Scientist: The starting design is a nanobody with this sequence: EVQLVESGGGLVKPGGSLRLSCAASGFTFSNYAAAWFRQAPGKEREFVSAISWRGSTYYADSVKGRFTISRDNAKNSLYLQMNSLRAEDTAVYYCAATPGYEDFYSSHEYDYWGQGTLVTVSS

Its target is the human mitochondrial mRNA pseudouridine synthase RPUSD3: LGVRPVPEDAGFGTEARHQRQPRGSCQRSGPLGDQPFAGLLPKNLSREELVDALRAAVVDRKGPLVTLNKPQGLPVTGKPGELTLFSVLPELSQSLGLREQELQVVRASGKESSGLVLLSSCPQTASRLQKYFTHARRAQRPTATYCAVTDGIPAASEGKIQAALKLEHIDGVNLTVPVKAPSRKDILEGVKKTLSHFRVVATGSGCALVQLQPLTVFSSQLQVHMVLQLCPVLGDHMYSARVGTVLGQRFLLPAENNKPQRQVLDEALLRRLHLTPSQAAQLPLHLHLHRLLLPGTRARDTPVELLAPLPPYFSRTLQCLGLRLQ

How does the nanobody sit?

Colleague: Its CDR1 loop lies along target residues Ile187 to Gly190, and CDR2 meets the strand around target His169. CDR3 spreads from target Phe86 to Arg137, Lys192 and Ser219. These structures, and every gain, loss or tie, are computed estimates rather than measurements.

Scientist: Would Asn31 to Tyr with Arg54 to Asn strengthen the binder's grip?

Colleague: Asn31 in CDR1 hydrogen-bonds to the backbone of target Glu189, and Arg54 in CDR2 bonds to and rests against target His169. Replacing both greatly weakens the predicted grip. No reliable pose emerges, so lost hydrogen bonds are only a possible cause.

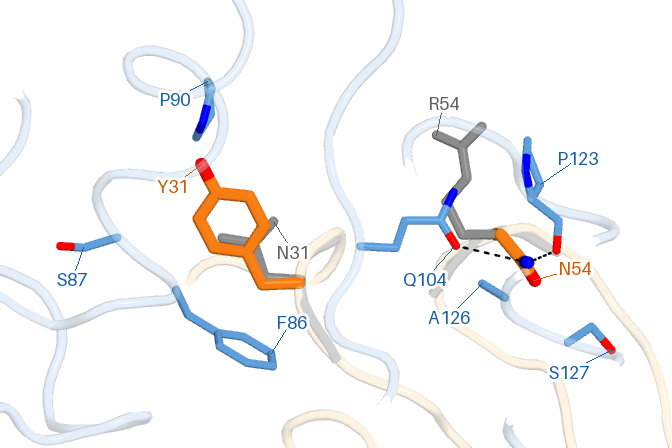
Asn31 to Tyr and Arg54 to Asn near target Phe86, Pro90 and Ser127, with the old binder overlaid on the new pose, old side chains gray, new ones orange and target residues blue. Only one of the repeated predictions is pictured each time, with dashes for its possible hydrogen bonds; only those that persist from model to model count as bonds in the text.

Scientist: Does Arg54 to Glu alone, reversing the charge beside target His169, lose affinity?

Colleague: No, predicted affinity is preserved. Glu54 hydrogen-bonds to target Asn174 instead, while binder Trp53 loses touch with target Glu168. One bond may compensate for another. The starting design remains the running best.

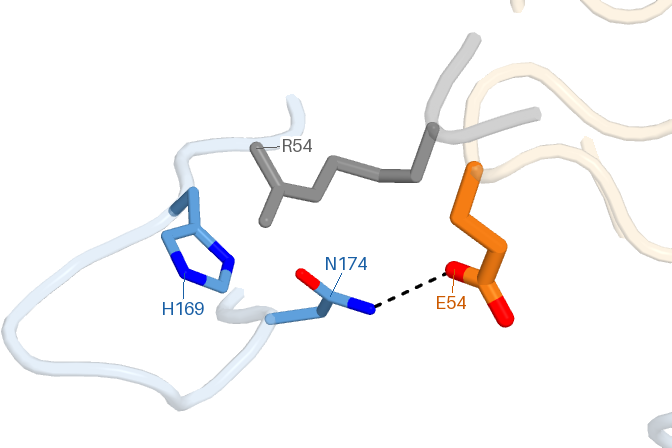
Arg54 to Glu beside target His169 and Asn174.

Scientist: Does Arg54 to Ser with Ser106 to Gly make the binder stickier?

Colleague: This replaces the partner of target His169 and a CDR3 serine that grazes target Gln130. The mutant is predicted to be less sticky. Neither new residue holds a steady contact, and glycine may loosen the loop, but the effects can't be separated.

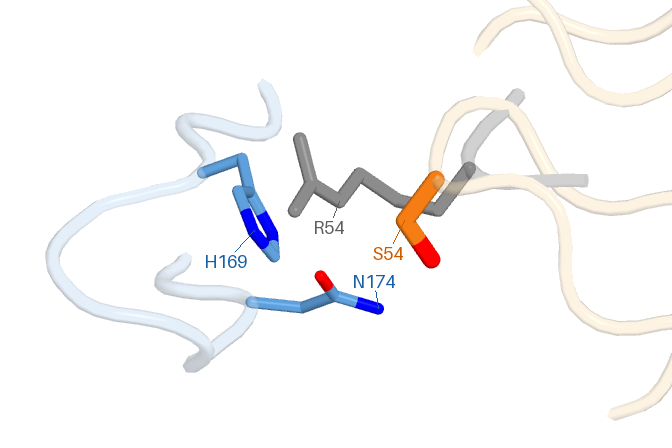
Arg54 to Ser beside target His169 and Asn174.

Scientist: Would Arg54 to Ser strengthen the grip if paired with Lys64 to Glu?

Colleague: Unlike Arg54, framework Lys64 has no lasting target contact. The modelled grip is far weaker, with no dependable pose to explain why.

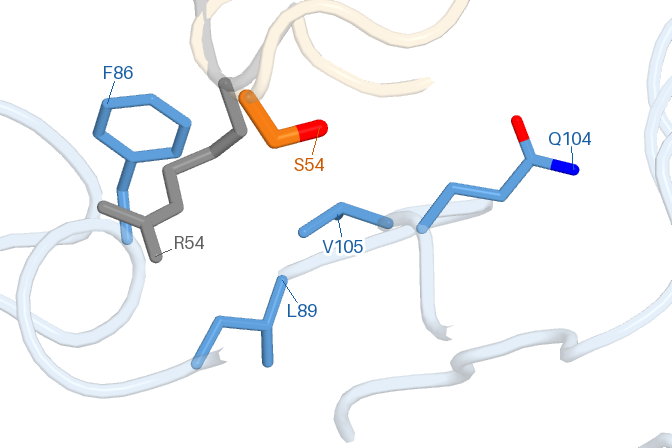
Arg54 to Ser, overlaid, with target Phe86, Leu89 and Val105.

Scientist: Does the mutant combining Ala33 to Val with Arg54 to Ser lose affinity?

Colleague: Ala33 in CDR1 has no steady target partner, while Arg54 has target His169. This pair gains predicted affinity and becomes the running best. Neither new residue holds the target, but binder Tyr58 now meets target Thr77. Binder His108 gains a backbone hydrogen bond with target Arg138, and binder Glu109 trades packing against target Val217 for a bond to Thr134. Since Ser54 also appears in losing mutants, valine plausibly helps by bracing the loops, though it isn't tested alone.

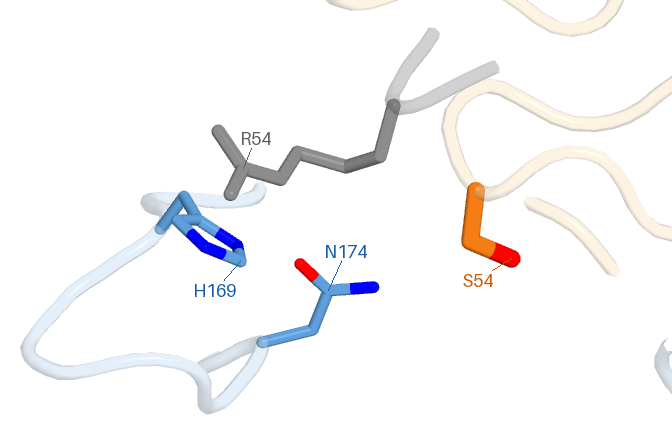
Arg54 to Ser with target His169 and Asn174.

Scientist: From there, does Val33 back to Ala with Asp103 to Leu make it stickier?

Colleague: Val33 has no steady contact, and Asp103 in CDR3 only brushes target Thr134 and Arg137. The prediction is far less sticky, without a trustworthy pose. Either losing the valine or adding a greasy loop residue could be responsible.

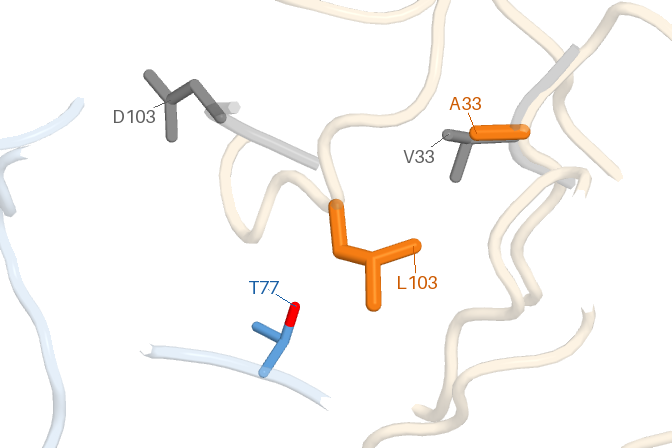
Asp103 to Leu and Val33 to Ala, overlaid, with target Thr77.

Scientist: Would Tyr32 to Trp with Val33 to Ala tighten the hold?

Colleague: Tyr32 in CDR1 hydrogen-bonds to the target backbone at Ile187, Leu188 and Gly190, and nestles against the latter two. The computed hold is much weaker. Trp32 keeps only the packing against Gly190, probably because it is bulkier and lacks tyrosine's hydroxyl. Binder His108 and Glu109 also lose their bonds to target Arg138 and Thr134, which may reflect the missing valine.

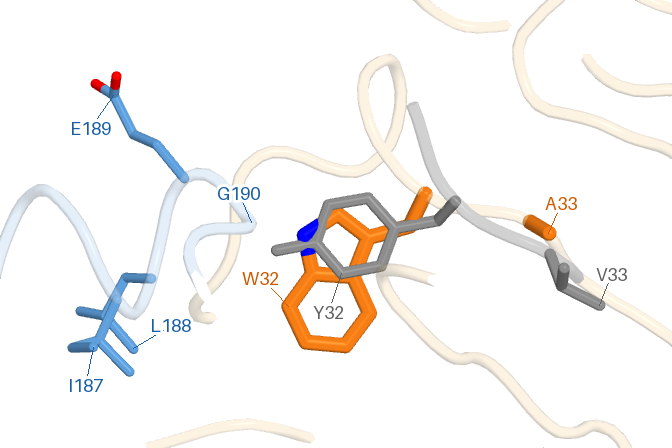
Tyr32 to Trp and Val33 to Ala beside target Ile187 to Gly190.

Scientist: Does His108 to Trp, again with Val33 to Ala, cost affinity?

Colleague: His108 in CDR3 lies against target Lys131 and Thr134 and has that backbone bond with Arg138. Yes, predicted affinity is lost. Trp108 reaches target Arg107, Gln130 and Val217 and makes a backbone bond with Arg137. Binder Glu109 regains target Val217 but loses Thr134 and its salt bridge to Arg137. The new packing may not repay those polar losses, which either edit could cause.

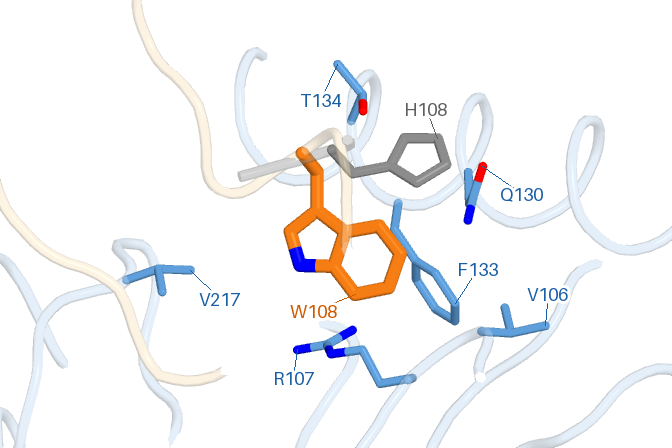
His108 to Trp, overlaid, among target Arg107, Gln130, Thr134 and Val217.

Scientist: Does Asp103 to Gly alone, removing the side chain that skims target Thr134 and Arg137, make the binder stickier?

Colleague: Yes, it is predicted to be far stickier, and becomes the running best. Gly103 has no steady contact itself, but binder Phe104 now meets target Phe86, and binder Glu109 shifts its packing from target Thr134 to Val217. Glycine allows backbone angles that other residues resist, which may let CDR3 settle more comfortably.

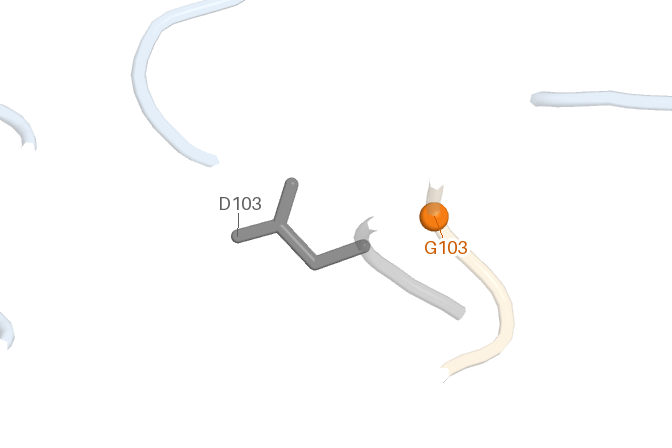
Asp103 to Gly, overlaid, with no target residue near enough to draw.

Scientist: Would Gly103 to Thr with Val33 to Ala strengthen the grip?

Colleague: Neither old residue holds the target directly. The expected grip is far weaker, and the pose is uncertain. Branched threonine may restrict the loop, but the valine is gone too.

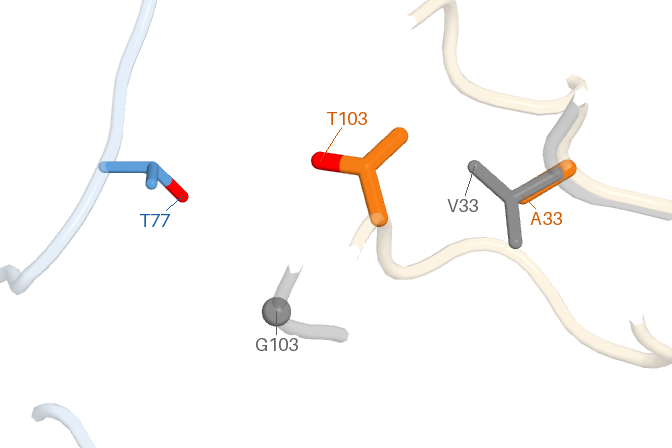
Gly103 to Thr and Val33 to Ala, overlaid, with target Thr77.

Scientist: Does a mutant with Val33 to Ala, Gly103 to Asp and Ser107 to Thr lose affinity?

Colleague: Ser107 in CDR3, like the other two, lacks a stable target contact. Yes, predicted affinity falls sharply, leaving no convincing pose. The two reversions could account for that, so it says little about Thr107.

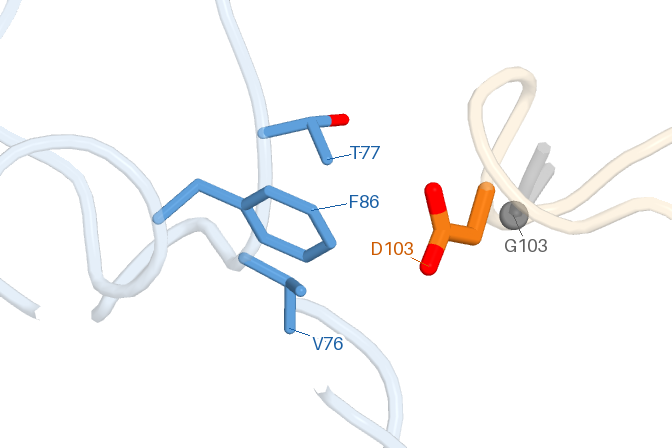
Gly103 to Asp with target Val76, Thr77 and Phe86.

Scientist: Do Val33 to Ala and Gly103 to Asp make it stickier alongside Glu109 to Met?

Colleague: Glu109 in CDR3 hydrogen-bonds to target Thr134, pairs with Arg137 and leans on Val217. The mutant is modelled as far less sticky and can't be placed reliably. Methionine cannot form the salt bridge, though the reversions obscure its share of the loss.

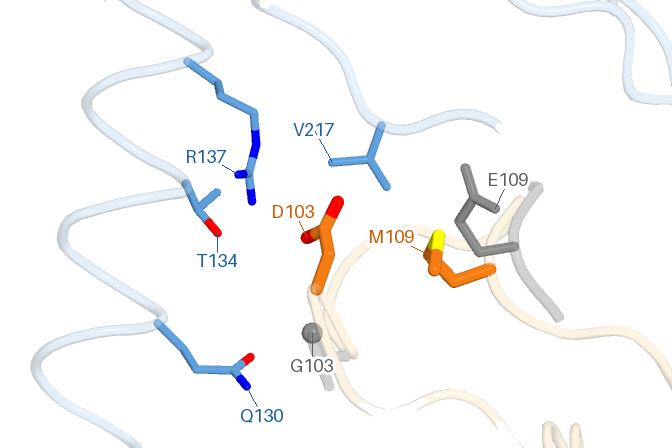
Glu109 to Met and Gly103 to Asp, overlaid, with target Thr134, Arg137 and Val217.

Scientist: Would Ser54 to Thr, Ser56 to Asp, Glu102 to Asp and Ser106 to Asp together improve the grip?

Colleague: In CDR2, Ser54 has no steady partner and Ser56 grazes target Gly78 and Lys79. In CDR3, Glu102 bonds to target Ser219 and Ser106 rests on target Gln130. Predicted binding strengthens slightly, so all four edits enter the running best.

Asp56 forms a salt bridge with target Lys79. Asp102 keeps target Ser219 and adds a backbone hydrogen bond with Thr77. Asp106 stays on target Gln130, and Thr54 just brushes target His169 and Asn174. The new charge pair is a plausible contributor, but no edit is isolated.

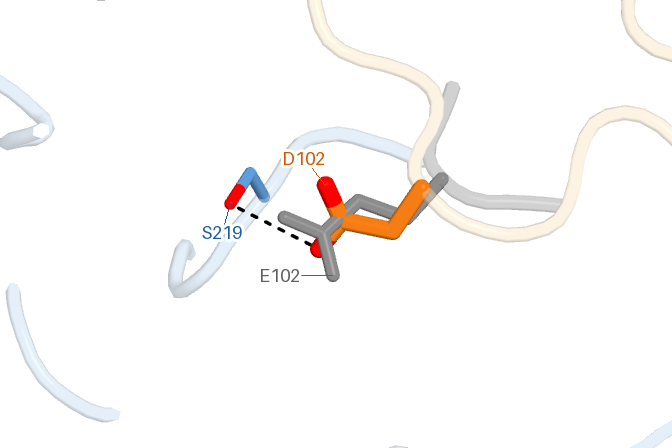
Glu102 to Asp beside target Ser219.

Scientist: Does Asn31 to Arg with Thr54 to Glu lose affinity?

Colleague: Asn31 still bonds to the backbone of target Glu189, and Thr54 has only those glancing contacts. Computed affinity is about the same, so the running best stands. Arg31 pairs with target Glu168 and rests on Glu189, while Glu54 bonds to target His169 and Asn174. The backbone bond disappears, however, and exposed charges pay to shed water, which may cancel the gains.

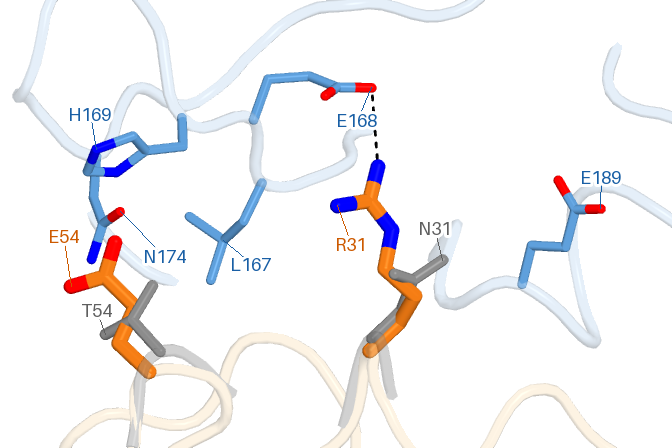
Asn31 to Arg and Thr54 to Glu with target Glu168, His169, Asn174 and Glu189.

Scientist: Does Asp61 to Arg make the binder stickier?

Colleague: Framework Asp61 only skims target Pro90. The mutant is predicted to be about equally sticky and isn't kept. Arg61 lies against Pro90 and the target's own Glu102. Binder Asp56 and Tyr58 pick up target Pro80, though Asp56 stops packing against target Lys79. These contacts may be too peripheral to matter.

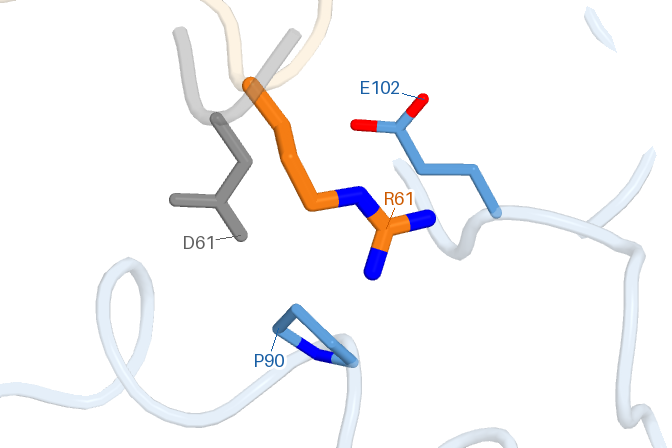
Asp61 to Arg beside target Pro90 and Glu102.

Scientist: Which design is best overall?

Colleague: The one carrying Ala33 to Val, Arg54 to Thr, Ser56 to Asp, Glu102 to Asp, Asp103 to Gly and Ser106 to Asp. Its predicted binding is far better than the starting design's, and its interface is modelled with confidence.

Its sequence is: EVQLVESGGGLVKPGGSLRLSCAASGFTFSNYVAAWFRQAPGKEREFVSAISWTGDTYYADSVKGRFTISRDNAKNSLYLQMNSLRAEDTAVYYCAATPGYDGFYDSHEYDYWGQGTLVTVSS

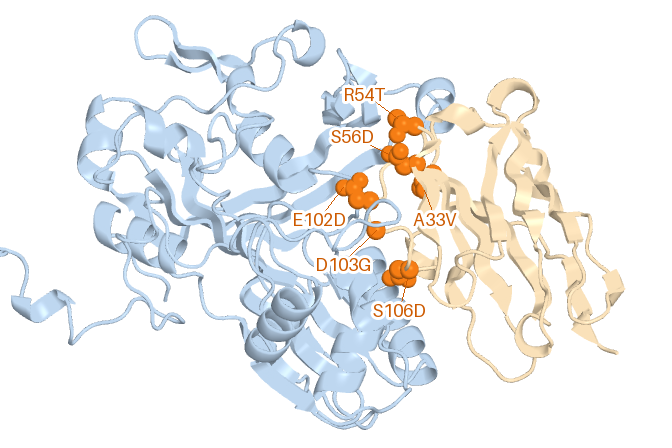
The whole final complex, with the target pale blue, the binder pale orange and side chains that differ from the start as orange spheres.

Scientist: So what does this target want from a binder?

Colleague: The predictions favor a CDR1 that hydrogen-bonds to the backbone around target Leu188, using binder Thr28, Asn31 and Tyr32. They favor aromatic packing, with binder Trp53 against target Leu167 to His169, and binder Tyr101, Phe104 and Tyr105 against target Val217, Thr77 and Val105. Acidic side chains answer the target's positive ones: binder Asp56, Glu109 and Asp111 pair with target Lys79, Arg137 and Lys192. Binder Asp102 adds a bond to target Ser219.

Loop shape seems to matter too. Glycine at binder position 103 is the clearest single predicted gain, and every mutant that gives up Val33 fares worse, though always with other edits present. With that same caveat, the predictions discourage tryptophan at binder positions 32 and 108 and removing the acid at 109. Extra contacts from long charged side chains at binder positions 31, 54 and 61 bring no clear predicted benefit.